# Mutating a minibinder against a HopJ type III effector protein

Target, a HopJ type III effector protein from Mucilaginibacter (possibly one domain of it): MEEQLRGLITGLKENSVTFNDVIDFIQTRYWHQPTAFKNGEAYNEATQNQGSAKVFAFARLNNLTAEDTLYLFAEHYLSVLENPNAADHQNIRQFIAHGWPGVVFEGEALMVK

Starting binder, 64 residues: MNIDKEAVLEIVRERLREQFPGDEEAAEEKFEEMRGKFDELYARAKDAEDEEEVAEKIMDYAFI

The two are predicted to dock like this:
């Protein structure tokens, strides 16, 4: 897991890995449970933004830094950086502003296979 | 397993209404975007067991 995860993050930083690749990486290794979570000033119901839930839960379980966690959003993170005044991708923008302290899950979103 | 693509699309539509509660215009705009990519997203989701699981994967890939 650690070697494969390091390779994934390296590929993300080299812009050779897409967000769909990140989702596939997580889904082959974890079962997902729809889960509500707070992220900074944003609140996500269990019926909302579950791709973000997977990324944050995965990153926390693997003790990733805030920086590496942002890279898991791949092209969407780059879009946020290129458009700092836009209102889209609130979960990315909230995490940039508040980091890990702002993230609180109401349950376990991921369970190891 | 026989996955009905039309059934998958209807589940995605319902999930988008839940993603954007009370905002039918946002839900429909996102649905039209997803329909344009459907064949690609479906091909990535093909190890799923049923229409609900396929729709869940598609929602994640479209980053919804």
């Amino acid at each position: 897991m650690e070697e494969q995860l390091r390779g994934l993050i390296t590929g993300l930083k080299e812009n050779s890995v897409t967000f769909n690749d990140v989702i596939d990486f997580i889904q082959t290794r974890y079962w997902h449970q729809p889960t509500a979570f707070k992220n900074g000033e944003a609140y996500n119901e269990a019926t909302q933004n579950q791709g973000s839930a997977k990324v944050f839960a995965f990153a926390r379980l693997n003790n990733l830094t805030a920086e590496d966690t942002l890279y898991l959003f791949a092209e969407h993170y780059l879009s946020v950086l290129e458009n700092p005044n836009a209102a889209d991708h609130q979960n990315i923008r909230q995490f940039i502003a508040h980091g890990w302290p702002g993230v609180v899950f109401e349950g376990e979103a991921l369970m190891v296979k | 397993m026989n996955i009905d693509k039309e059934a998958v699309l209807e589940i995605v539509r319902e999930r988008l209404r839940e993603q954007f509660p009370g905002d039918e215009e946002a839900a429909e705009e996102k649905f039209e975007e997803m329909r344009g990519k459907f064949d690609e997203l479906y091909a990535r989701a093909k190890d799923a067991e049923d229409e609900e699981e396929v729709a869940e994967k598609i929602m994640d890939y479209a980053f919804i």

The target site combines a helical patch (F19, N20, D21, I23, D24, Q27), a polar loop (T47 to N49) and a positive charge at K54. From binder helix 1, E18 and Q19 meet that loop, while R44 in helix 2 forms salt bridges with target D21 and D24. In helix 3, E56 hydrogen-bonds to target H32, D60 pairs with target K54, and K57 and Y61 lie against the helical patch.

All structures and outcomes here are computed predictions, plausible but untested by experiment. The template is the best design so far, and residues belong to the binder unless marked as the target's.

## E18A+Q19R+E56R

The predicted outcome of E18A+Q19R+E56R is a large loss of binding. In the template, E18 rests on target T47, Q19 hydrogen-bonds to target Q48 and N49, and E56 to target H32. The mutant cannot be placed reliably, and no single mutation can be blamed.

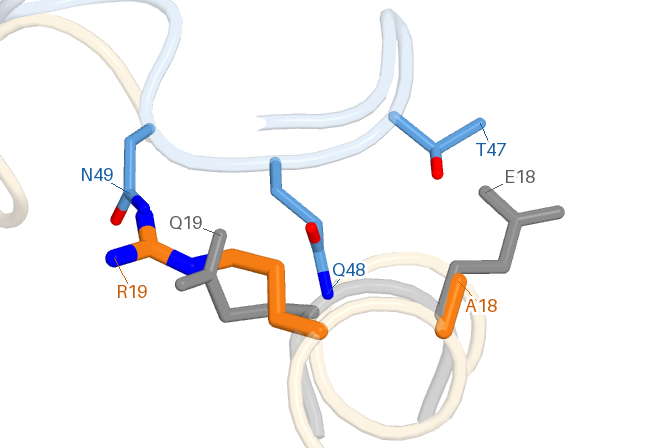
Q19R and E18A overlaid on the template's pose, with old side chains gray, new ones orange, and target T47, Q48 and N49 blue. Only one of the repeated predictions is pictured each time, with dashes for its possible hydrogen bonds; the text goes by what most predictions agree on, which may be fewer bonds.

## A7K+M34H+I64A

The A7K+M34H+I64A mutant is predicted to bind far less strongly than the template. A7 (helix 1) and M34 (helix 2) have no lasting target contact, and the terminal I64 only grazes target N49 and G51. These sparse contacts don't explain why no dependable pose emerges.

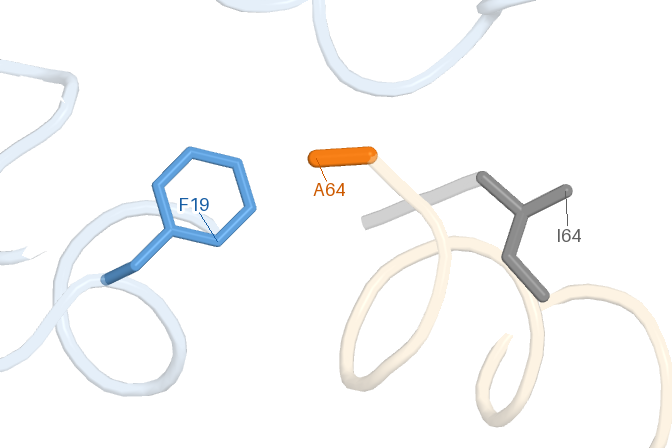
I64A overlaid on the template's pose, near target F19.

## D60E

With D60E introduced, predicted affinity falls sharply. D60 lies against target K54 and forms a salt bridge with it, whereas the mutant has no convincing pose. Glutamate keeps the charge but adds a methylene, so side-chain length probably matters here.

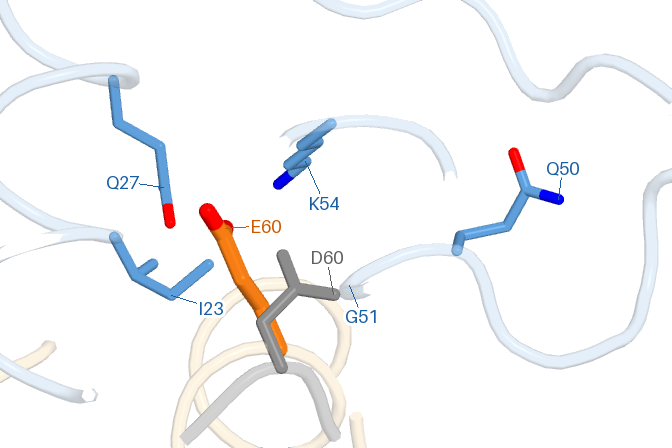
D60E overlaid on the template's pose, with target Q50, G51 and K54.

## E18R+E56K

For E18R+E56K, modelled binding deteriorates greatly. The acids that touched target T47 and H32 both become bases, and the binder's placement becomes uncertain. Repulsion between K56 and target K54 is one possible cause.

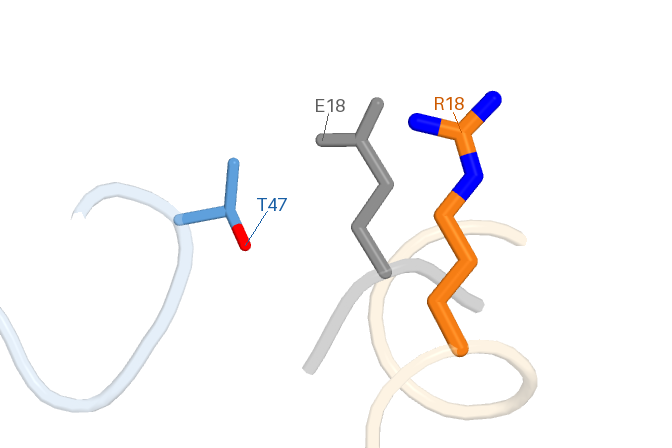
E18R beside target T47.

## D39E

With D39E, the binder's predicted hold tightens greatly. Neither side chain at this helix 2 position steadily touches the target, so the effect looks indirect. The binder shifts: E56 gains a salt bridge to target K54, K57 gains one to target D24, and Y61 meets target F19. Q19 loses its contacts with target Q48 and the backbone of target N49. This mutant becomes the template.

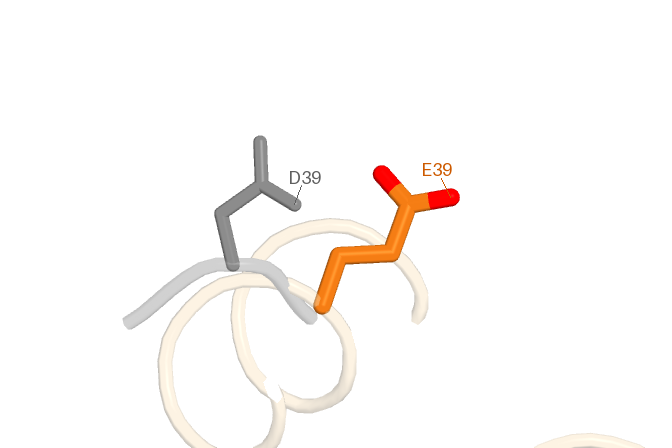
D39E, with the old binder overlaid on the new pose and no target residue close enough to draw.

## E18K+I64A

E18K+I64A is expected to give a far looser binder than the template. K18 leaves target T47. In the template, I64 nestles among target F19, F73, H76, H89 and I92, and alanine keeps only the first three. The pose moves, losing the E56 and K57 salt bridges and Y61's contact with target F19, although R44 pairs with target D24.

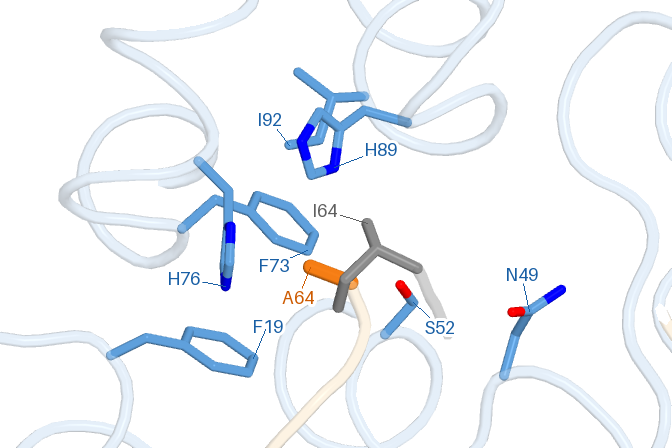
I64A among target F19, F73, H76, H89 and I92.

## V54A+M59F+I64A

The computed outcome of V54A+M59F+I64A is a large loss of binding. Positions 54 and 59 in helix 3 make no stable target contact before or after, but might alter the binder's own packing. A64 keeps target F19 and H76 and makes a backbone hydrogen bond to target H89. Again the pose shifts and the E56 and K57 salt bridges disappear.

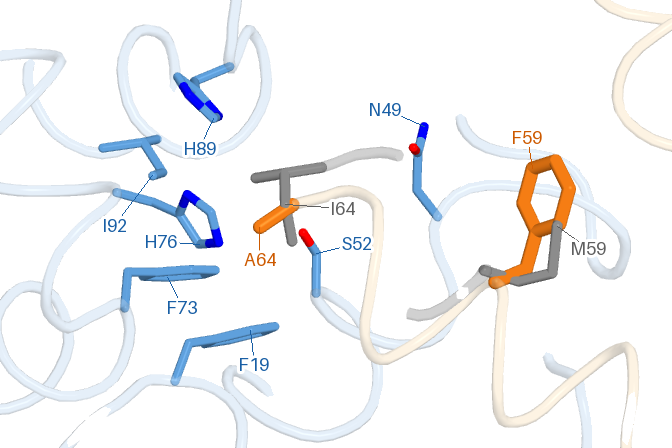
I64A and M59F, with target F19, F73, H76 and H89.

## G36A+R44K+A62D

The G36A+R44K+A62D mutant is predicted to bind much less strongly. Positions 36 and 62 stay out of steady contact. K44 gains a backbone hydrogen bond to target N20 and Q19 recovers its loop contacts, while Y61 loses packing against target E75. That hardly explains the drop, though aspartate, a poor helix former, may unsettle helix 3.

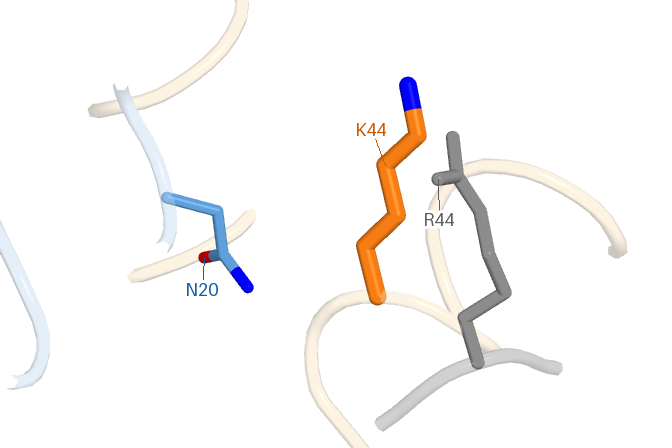
R44K near target N20, with the old binder overlaid on the new pose.

## A62V

With A62V introduced, modelled affinity falls. Neither residue engages the target, but I64 loses touch with target H89. Valine, like aspartate, suits a helix less well than alanine, so it may disturb the end of helix 3.

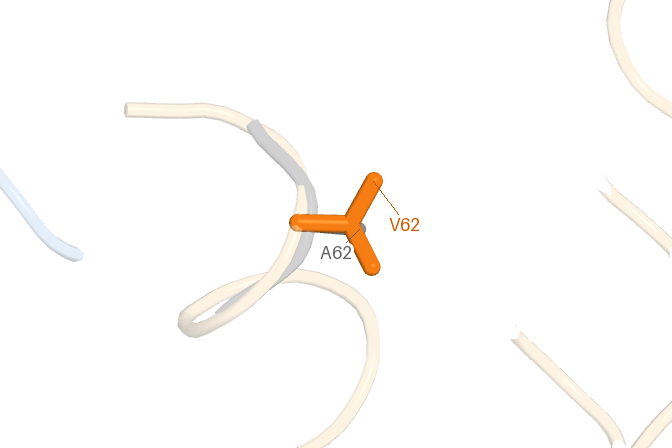
A62V, with no target residue close enough to draw.

## E18K+D47N

For E18K+D47N, predicted binding improves. K18 rests on target T47 as glutamate did. Loop residue 47, previously without a steady partner, now hydrogen-bonds to target D24, and removing a negative charge near that acid plausibly helps. Both mutations enter the template.

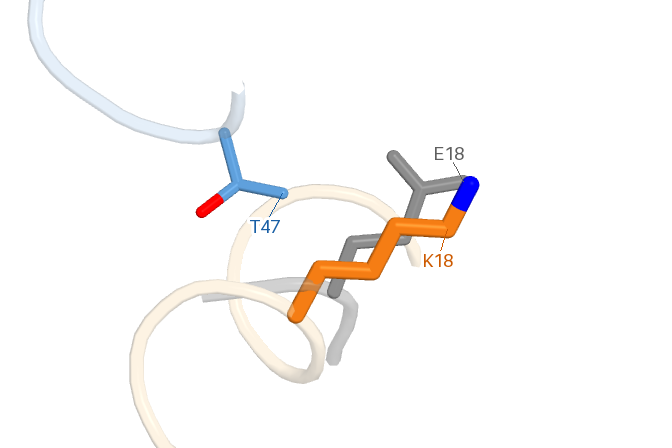
E18K beside target T47.

## A45L+E53D+I64A

With A45L+E53D+I64A, the computed hold tightens. L45 in the loop and D53 in helix 3 newly brush target N20 and Q27, respectively. A64 gives up some packing but bonds through its backbone to target H89. Q19 regains its hydrogen bonds to target Q48 and the target N49 backbone, while Y61 leaves target E75.

All three mutations are carried forward. I64A also appears in earlier losing mutants and is never tested alone, so its own contribution is unclear.

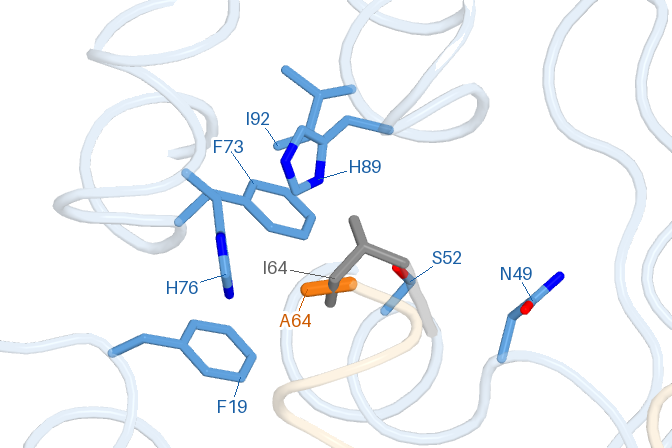
I64A with target F19, F73, H76, H89 and I92.

## N47Y

N47Y is expected to give about as tight a binder as the template, which stays. Tyrosine trades the hydrogen bond to target D24 for a glancing contact, and F63 leaves target N49. Being uncharged at 47 may therefore matter more than making that bond.

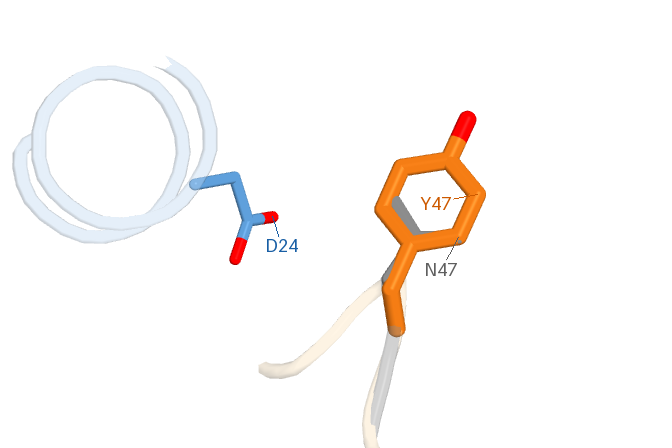
N47Y beside target D24.

## K18E

The predicted outcome of K18E is no real change in binding, so K18 remains. Both residues lie against target T47 and hydrogen-bond to it through their backbone. This neutral reversal suggests that D47N drove the earlier paired gain, although the background has since changed.

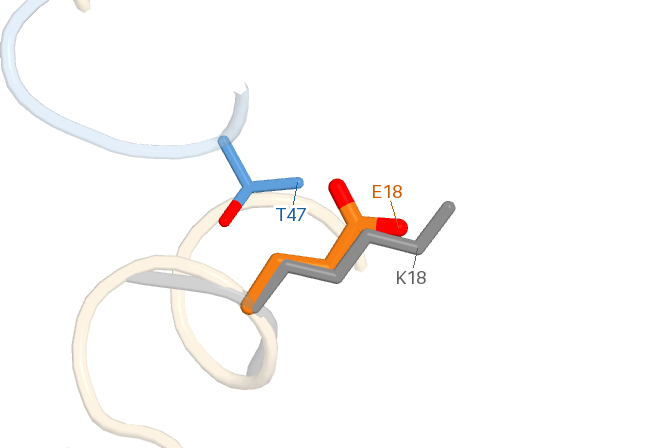
K18E beside target T47.

## L45F+K57L+A64L

The L45F+K57L+A64L mutant is modelled to bind less strongly. F45 settles onto target N20, and L64 adds contacts with target G51, S52, F73 and Q90. However, L57 cannot form the salt bridge to target D24, K46 loses its bridge to target D21, and Y61 leaves target F19. The extra packing apparently fails to compensate.

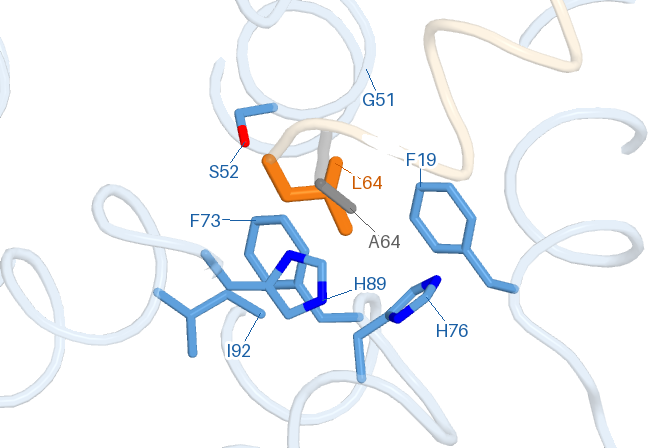
A64L among target F19, G51, S52, F73, H76 and H89.

## P21G

With P21G introduced, predicted affinity falls steeply. This loop proline only skims target Q48, and glycine makes no lasting contact. Elsewhere, K46 parts from target D21 and F63 from target N49. Proline's rigidity may keep the binder in shape, a role that flexible glycine would fill poorly.

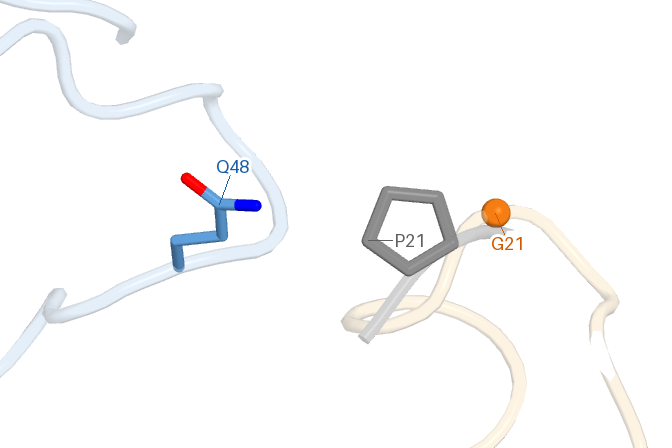
P21G near target Q48.

## K18Y

For K18Y, computed binding is essentially unchanged, and the template stays. Tyrosine still leans on target T47 but loses the backbone hydrogen bond, which therefore seems dispensable.

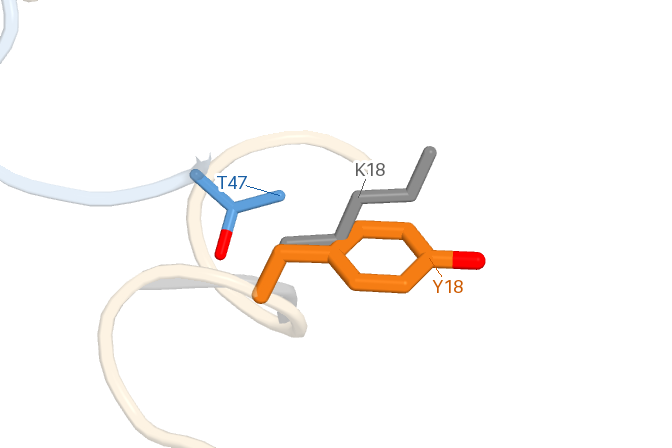
K18Y beside target T47.

## K18Q

With K18Q, the predicted hold is about the same, and K18 is kept. Glutamine preserves both the packing and the backbone bond to target T47, again suggesting that charge matters little here.

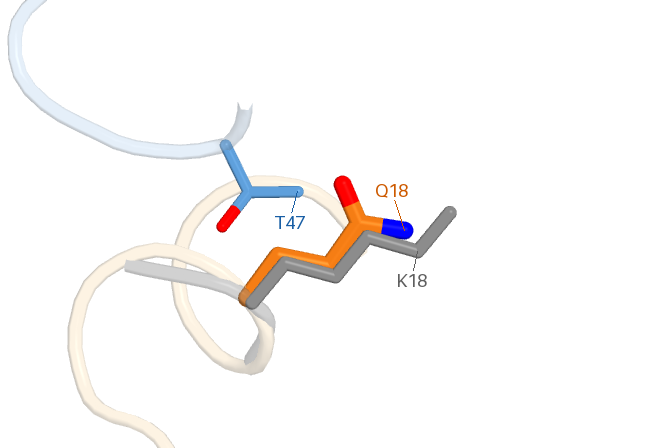
K18Q beside target T47.

## Q19M+E56Q+D60E

Q19M+E56Q+D60E is expected to give a far looser binder, with no trustworthy pose. Methionine cannot reproduce Q19's side-chain hydrogen bonds to target N49, and Q56 lacks the charge that paired with target K54. D60, which holds target G51 and K54, receives a mutation that was already damaging alone and might suffice here.

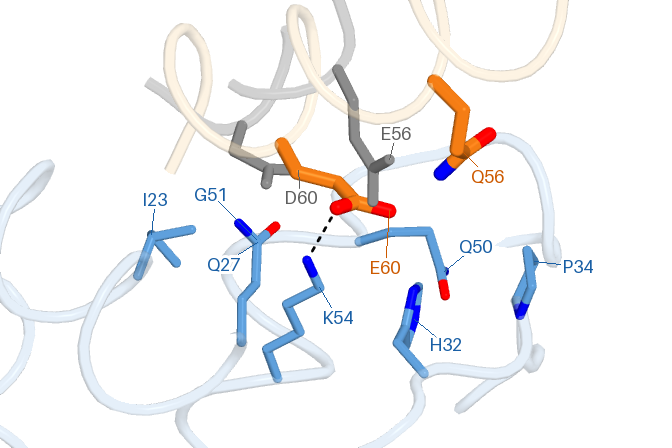
D60E and E56Q, with target H32, G51 and K54.

## The final design and what the target wants

The best design is the template produced by A45L+E53D+I64A. It carries E18K+D39E+A45L+D47N+E53D+I64A and is predicted to bind far better than the start, with a confidently modelled interface.

Final sequence: MNIDKEAVLEIVRERLRKQFPGDEEAAEEKFEEMRGKFEELYARLKNAEDEEDVAEKIMDYAFA

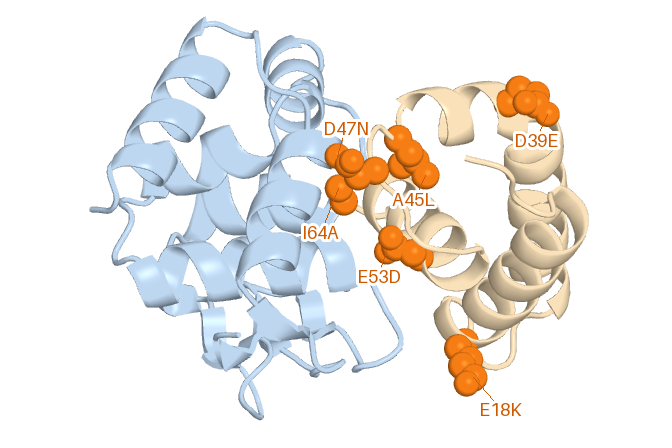
The final complex, with the target pale blue, the binder pale orange, and side chains that differ from the start as orange spheres.

The predictions favor matched charges: E56 and the short acid D60 against target K54, and K46 and K57 against target D21 and D24, with a neutral residue at 47. They also favor a design with glutamine at 19 hydrogen-bonding to the target loop, aromatic Y61 on target F19 and H76, and F63 on target N49. Alanine can suffice at 64, and position 18 accepts lysine, glutamate, glutamine or tyrosine.

Away from the main contacts, the predictions favor glutamate at 39, proline at 21 and alanine at 62. They argue against lengthening D60 and, less certainly because those mutations came in groups, against replacing Q19 or giving up the charges of E56 and K57.